# Reading a minibinder's interface with a RidA family protein

Our target is a RidA family protein: MEMIAHNPANGIYAASPDYIHALEVRQSSRLLFVSGTMGLDQQGMAAADLEGQLELIWFNLRAILTSADMTVDNIVRLTSYLSDGVFMEANQNARVRALGGRAVPTTAIIVETLRDDWLVEIEIIAAG

Our starting design is an 82-residue minibinder: SKSFFAGFSPEERERERKKFPRRREKYQRRGRRLLERYREAVEDYREEGTEETRKQAERVFKRIKSNLKYFRKFLKEQAELQ

Predicted structure:
Amino acid sequence: MEMIAHNPANGIYAASPDYIHALEVRQSSRLLFVSGTMGLDQQGMAAADLEGQLELIWFNLRAILTSADMTVDNIVRLTSYLSDGVFMEANQNARVRALGGRAVPTTAIIVETLRDDWLVEIEIIAAG
Amino acid sequence: SKSFFAGFSPEERERERKKFPRRREKYQRRGRRLLERYREAVEDYREEGTEETRKQAERVFKRIKSNLKYFRKFLKEQAELQ
Repeated sequence: MEMIAHNPANGIYAASPDYIHALEVRQSSRLLFVSGTMGLDQQGMAAADLEGQLELIWFNLRAILTSADMTVDNIVRLTSYLSDGVFMEANQNARVRALGGRAVPTTAIIVETLRDDWLVEIEIIAAG
Repeated sequence: SKSFFAGFSPEERERERKKFPRRREKYQRRGRRLLERYREAVEDYREEGTEETRKQAERVFKRIKSNLKYFRKFLKEQAELQ
């Protein structure tokens, strides 16, 4: 499997340093489509604050990836659903840390989540 | 970390200002709902007196504090653009 970044310097607005415009995946044998994942503990309870929810999200995403014999290095696409704009910086910092500084195609958008307690939700696609 | 609005054009700043009433109402609505849940959790603990009901009341209280923290952060952003 080969991953090729397409981050044109001209003809399009510049990507921020924390993401890239596109990632091409060639000769992948597997695709993993992961449902939107919330910052919930094993009892389904959201952590009380944003930092706790982001920590649980990445814990839960790693558990899902491990179940497929994958790691965060297999992530090729990520979407963050934020319940408010004040959460953008913490969400970006948690993502950059979780990916070890690796940039992937990323969407972040403000939405009303299904429950008020869900401050953030993250959806990924992985390949191997 | 830098201000959320650093590097925004005047037009981008105006677009963000137009969103403030709805963002403010969202925090207020969430706050009202959390207060209601807290009253219920405290009553449950008063009636049952279990570790589970105590932990639930504590969890809701922490969510109230978190919502106030982010509401204050929102108010600072609003003041920056006003």

The site on the target is mostly loops and helical segments. It mixes acidic residues, including Asp49, Asp84, Asp116 and Asp117, with nonpolar ones such as Ala48, Leu50, Val86, Phe87 and Met88. The binder meets it with two helices and its N-terminal loop.

Every structure and outcome here is computed, so take each as a plausible guess rather than a measurement. We compare each mutant with the parent, the best design up to that point.

## Around the target's Asp84

We begin with phenylalanine in place of Tyr27, a residue on the binder's first helix that lies against the target's Asp84 and hydrogen-bonds to it. Predicted binding is stronger, and this mutant becomes the parent. The ring still rests on Asp84, which suggests that the packing matters and the hydroxyl does not repay the cost of shedding water.

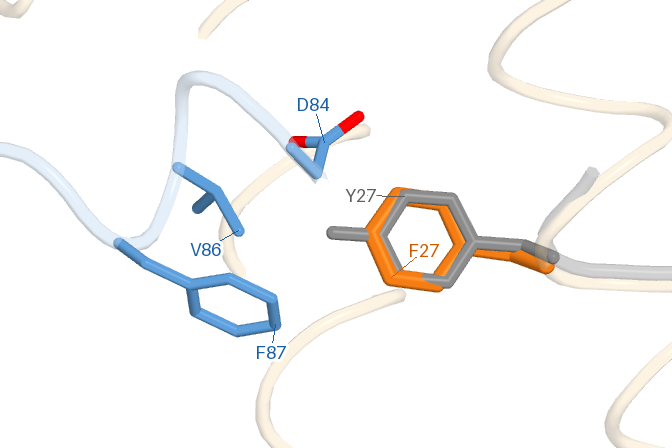
Phenylalanine (orange) in place of Tyr27 (gray), with the target's Asp84, Val86 and Phe87 in blue. In every panel, a dashed line is a polar contact in that particular model; the description keeps to bonds found in a majority of the models.

Next come alanine in place of Phe27, our ring on Asp84, and isoleucine in place of Lys73, which leans on the target's Val86. Predicted affinity decreases sharply. No reliable bound structure emerges, and we cannot divide the blame.

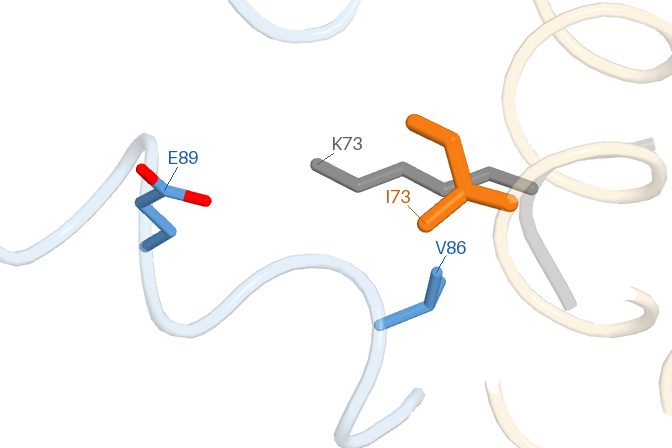
Isoleucine in place of Lys73, with the target's Val86 and Glu89.

What about lysine in place of Arg23, the first helix's salt-bridge partner for the target's Asp84? This is computed to be very unfavorable, leaving the binder's placement uncertain. Since the charge is preserved, arginine's reach or its forked hydrogen-bonding tip probably matters.

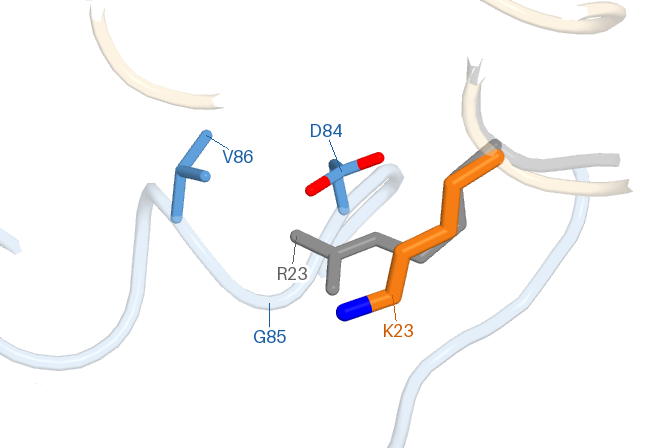
Lysine in place of Arg23, with the target's Asp84, Gly85 and Val86.

## The second helix and the N-terminal loop

Take phenylalanine in place of Lys62, which grazes the target's Ala48, with isoleucine in place of Tyr70. That tyrosine nestles against the target's Leu50 and Phe87, and hydrogen-bonds to Glu51 and the Leu50 backbone. Predicted binding is much weaker, with no trustworthy complex to inspect. Losing so well connected a tyrosine is the likelier cause, though neither mutation is tested alone.

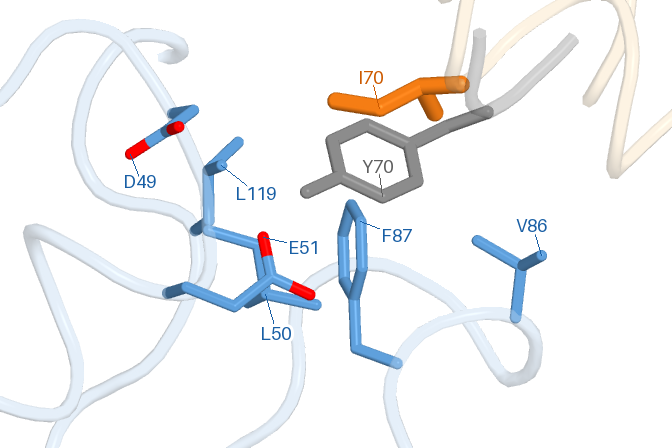
Isoleucine in place of Tyr70, with the target's Leu50, Glu51 and Phe87.

Now consider arginine in place of Phe4 and methionine in place of Arg63. Phe4, in the loop, touches the target's Met88. Arg63 lies against the target's Ala48, pairs with Asp117 and hydrogen-bonds to the Ala46 backbone.

Predicted affinity increases greatly, and we keep both mutations. Arg4 covers the target's Gly85 as well as Met88. Met63 retains the packing against Ala48 and Asp117, while the binder's Arg59 takes over the bond to Ala46. Broader loop contact may help, as may a nonpolar neighbor for Ala48, but we cannot separate the two.

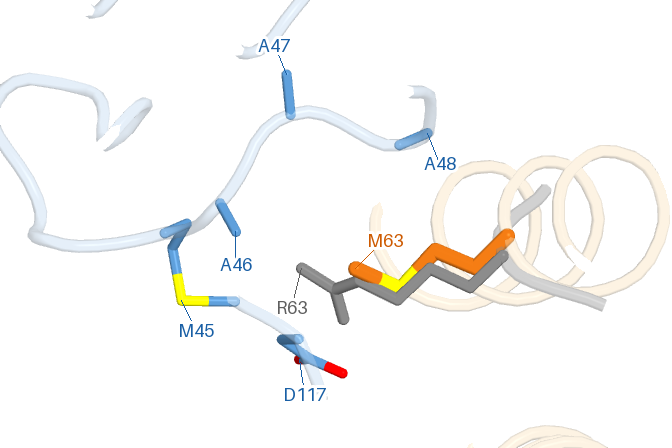
Methionine in place of Arg63, with the target's Ala46, Ala48 and Asp117.

Then we have arginine in place of Lys69, which forms a salt bridge with the target's Glu51. Predicted binding is essentially unchanged, so the parent stays. Arginine makes the same bridge, apparently adding nothing.

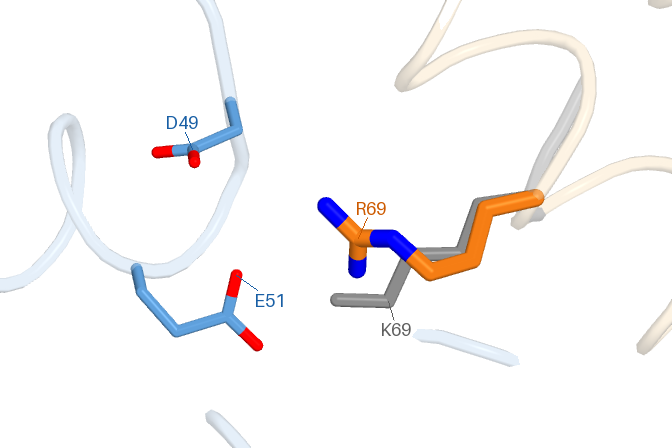
Arginine in place of Lys69, with the target's Asp49 and Glu51.

Farther along the helix comes alanine in place of Phe74, a ring that only brushes the target's Val86. The mutation is computed to be favorable and joins the parent. Alanine is just as marginal a contact, but the binder's Arg30 now settles against the target's Asp116, and its Glu77 approaches the target's Asp84. The local contacts don't explain the gain; perhaps the helices seat differently.

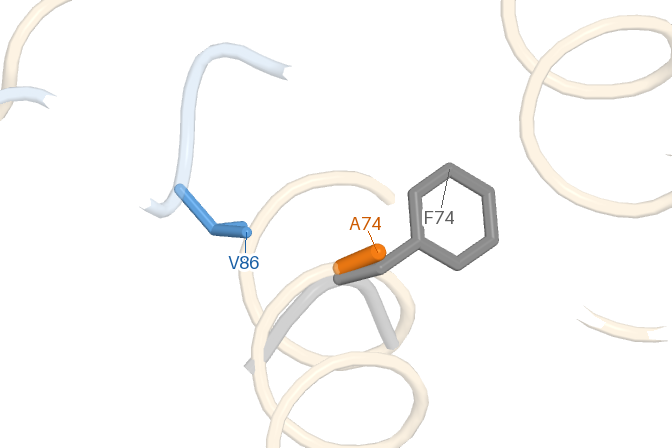
Alanine in place of Phe74, with the target's Val86.

## Facing the target's Asp84 and Val86

Back on the first helix, we try tyrosine in place of Arg23, the partner of the target's Asp84. Predicted affinity decreases steeply, and no dependable arrangement is found. Together with the lysine mutant, this points to a need for arginine's particular pairing with the carboxylate.

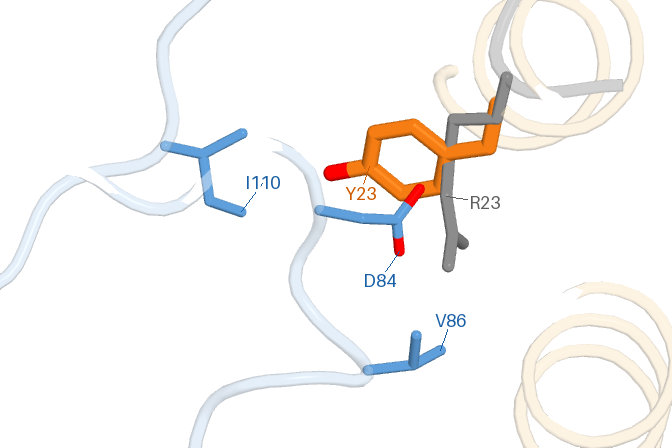
Tyrosine in place of Arg23, with the target's Asp84, Val86 and Ile110.

One turn away, we put histidine in place of Phe27, which also contacts Asp84. Predicted binding is weaker. Histidine hydrogen-bonds to the aspartate, as tyrosine does, yet both trail phenylalanine. This position seems to prefer a nonpolar ring.

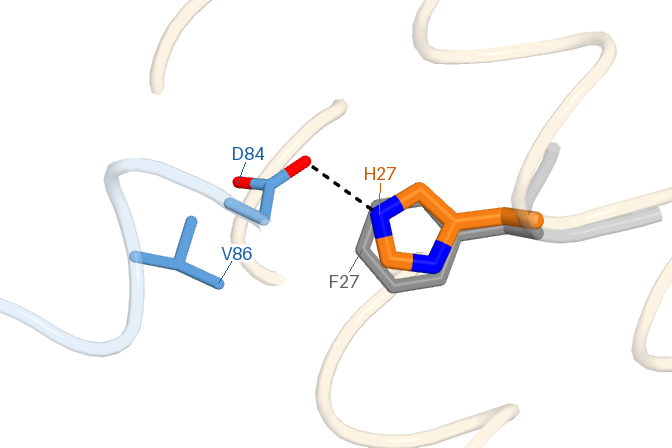
Histidine in place of Phe27, with the target's Asp84 and Val86.

The next mutant has arginine in place of Lys69, which lacks a steady partner in this parent, and asparagine in place of Glu77. That glutamate touches the target's Val86 and sits near the like charge of Asp84. The pair is computed to be strongly unfavorable. Arg69 only skims the target's Asp49 and Glu51, Asn77 hardly reaches Val86, and the binder's Arg4 leaves the target's Met88. Given the earlier neutral result at position 69, suspicion falls on 77.

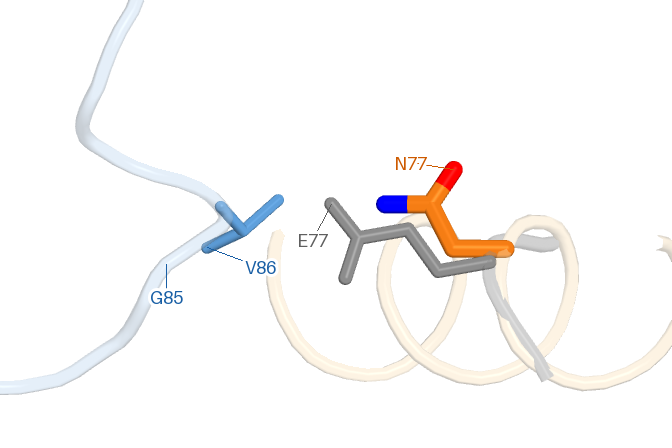
Asparagine in place of Glu77 in the double mutant, with the target's Gly85 and Val86.

Here is asparagine in place of Glu77 alone, again altering the neighbor of Val86 and Asp84. Predicted binding is far weaker, so this mutation suffices for a large loss. The Val86 contact fades, and the binder's Ser1 and Arg4 lose contacts with the target's Glu89, Gly85 and Met88. Glutamate may help position the loop, outweighing any repulsion.

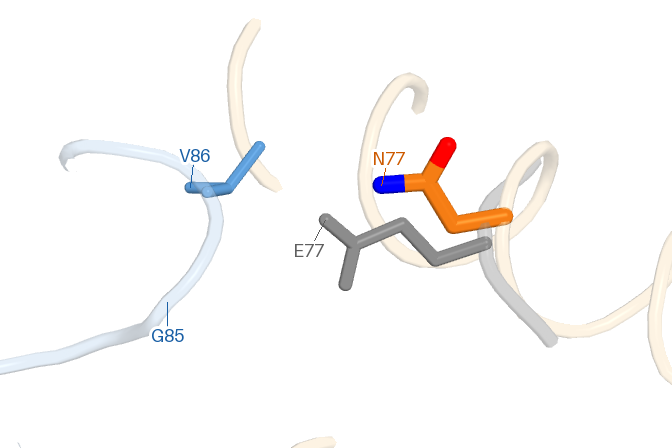
Asparagine in place of Glu77 alone, with the target's Gly85 and Val86.

## The target's acidic loops and the Met88 patch

Consider lysine in place of Arg33, which pairs with the target's Asp116. Predicted affinity holds about level, and we retain the parent. The salt bridge survives, so here either positive side chain seems adequate.

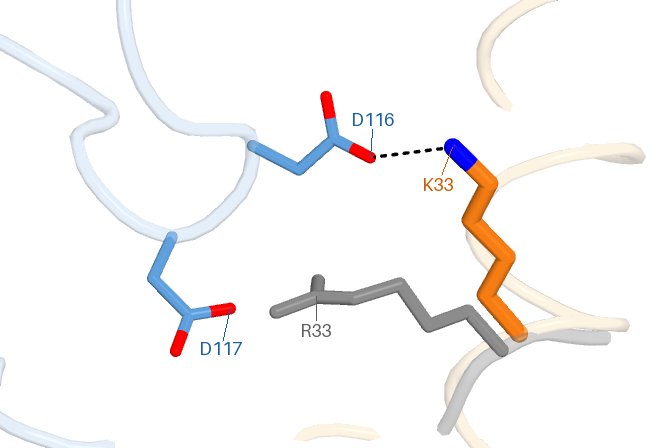
Lysine in place of Arg33, with the target's Asp116 and Asp117.

Now we combine arginine in place of Ser1 with isoleucine in place of Arg59. Ser1 hydrogen-bonds to the target's Glu89, while Arg59 lies on the target's Met45 and bonds to the Ala46 backbone. Predicted affinity decreases. Arg1 finds no lasting partner, Ile59 merely grazes the target's Ala48, and the binder's Lys62 loses its bridge to the target's Asp49. Either mutation could be responsible.

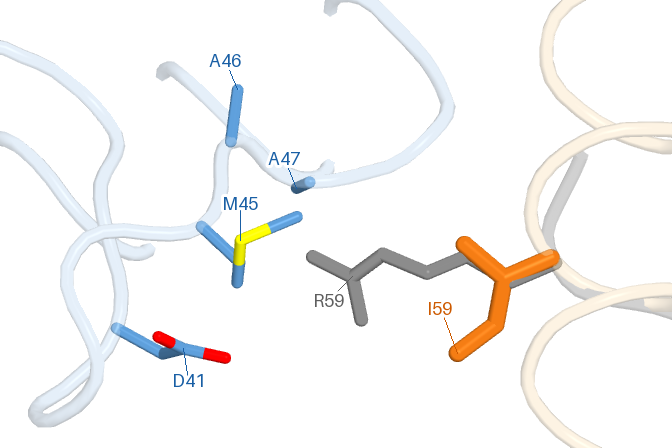
Isoleucine in place of Arg59, with the target's Met45 and Ala46.

Another pair puts serine in place of Arg4, which covers the target's Gly85 and Met88, and arginine in place of Lys26, which hydrogen-bonds to the target's Ser83 backbone. This is computed to be unfavorable. Ser4 makes no stable contact, Arg26 turns to the target's Glu112, and the binder's Glu77 comes off the target's Val86. Lost packing and the lost backbone bond are both plausible causes.

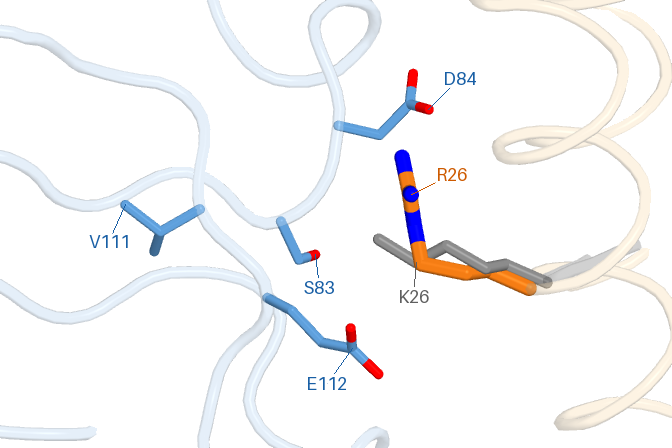
Arginine in place of Lys26, with the target's Ser83 and Glu112.

What happens with tryptophan in place of Ser66, a second-helix residue tucked against the target's Asp49? Predicted binding is much weaker. Tryptophan still touches Asp49 and some contacts form elsewhere, but the binder's Arg30 loosens from the target's Asp116 and Asp117, and Ser1 loses its bond to Glu89. The bulk probably disturbs the wider fit.

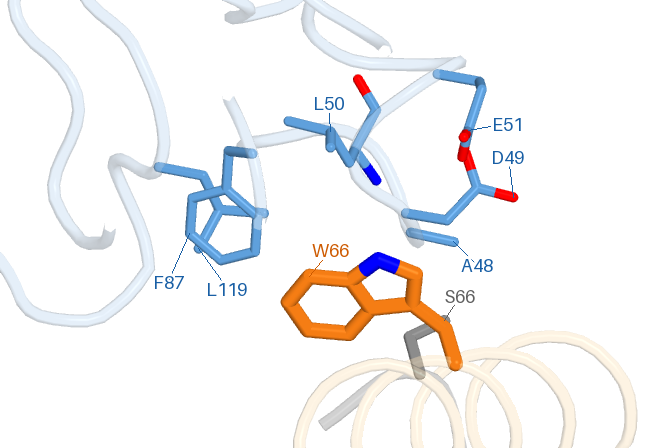
Tryptophan in place of Ser66, with the target's Ala48, Asp49 and Leu50.

In the loop, we try asparagine in place of Arg4, our contact with the target's Gly85 and Met88. Predicted affinity decreases. As in the serine mutant, position 4 disengages and the binder's Glu77 slips off the target's Val86. Both replacements are likely too short.

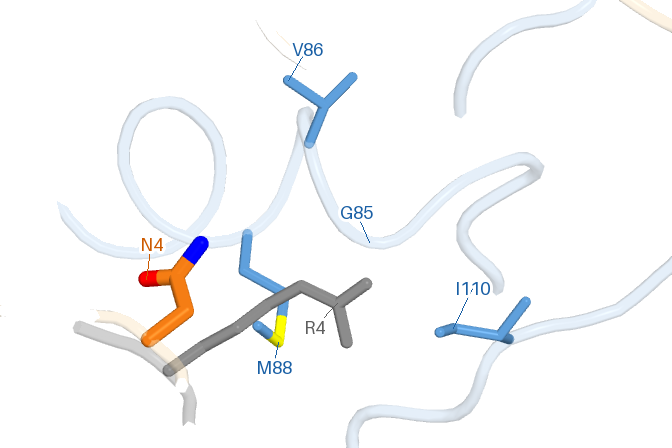
Asparagine in place of Arg4, with the target's Gly85, Val86 and Met88.

Now take asparagine in place of both Arg30 and Arg59. Arg30 holds the target's Asp116 and Asp117, and Arg59 its Met45 and Ala46. The combination is computed to be highly unfavorable. Asn30 scarcely meets the target's Ala48, Asn59 has no steady partner, and the binder shifts, bringing its Arg22 and Arg29 to Asp116. The two original arginines may help hold it in register, though their shares are unknown.

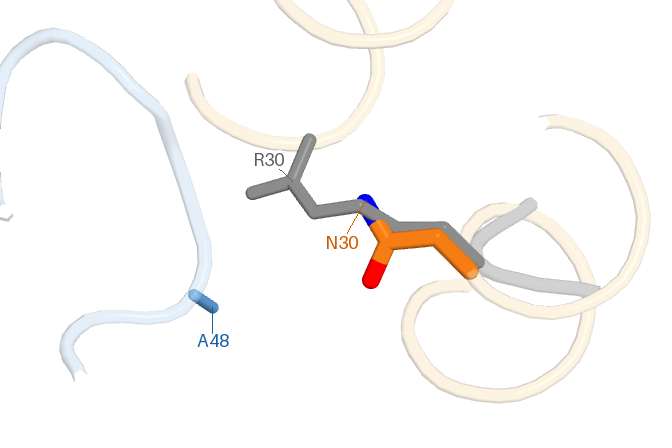
Asparagine in place of Arg30, with the target's Ala48 and the parent overlaid on the mutant's pose.

## What this target wants

The best design overall has arginine in place of Phe4, phenylalanine in place of Tyr27, methionine in place of Arg63 and alanine in place of Phe74. Its predicted binding is much stronger than the starting design's, and its interface is modelled with confidence.

Its sequence is: SKSRFAGFSPEERERERKKFPRRREKFQRRGRRLLERYREAVEDYREEGTEETRKQAERVFKMIKSNLKYFRKALKEQAELQ

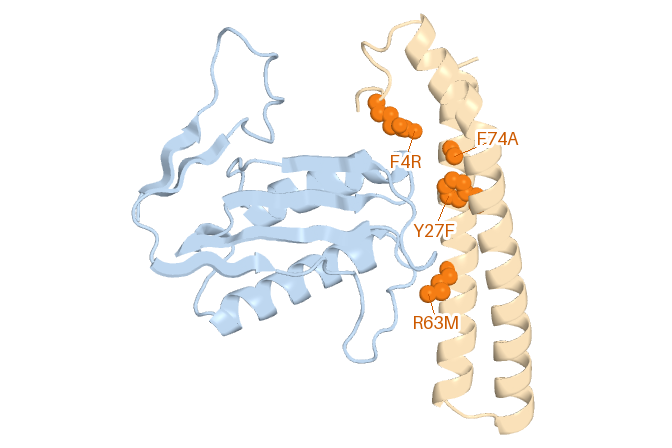
The final complex, with the target pale blue, the binder pale orange and side chains that differ from the start as orange spheres.

The predictions favor a positively charged first helix facing the target's acids. That means arginine specifically at binder position 23, arginine or lysine at 33, and probably Lys26 and Arg30, with a nonpolar ring at 27.

On the second helix, they favor small residues at 66 and 74, and glutamate at 77 despite its acidic neighbor. Arg59, Met63 and Tyr70 also appear to carry the interface, though that evidence comes from paired mutations. In the binder's loop, they favor a long side chain at 4 that reaches the target's Met88.

The changes to avoid, by these predictions, are replacing Arg23, adding bulk at 66, shortening the side chains at 4 or 77, and trading the plain ring at 27 for a polar one.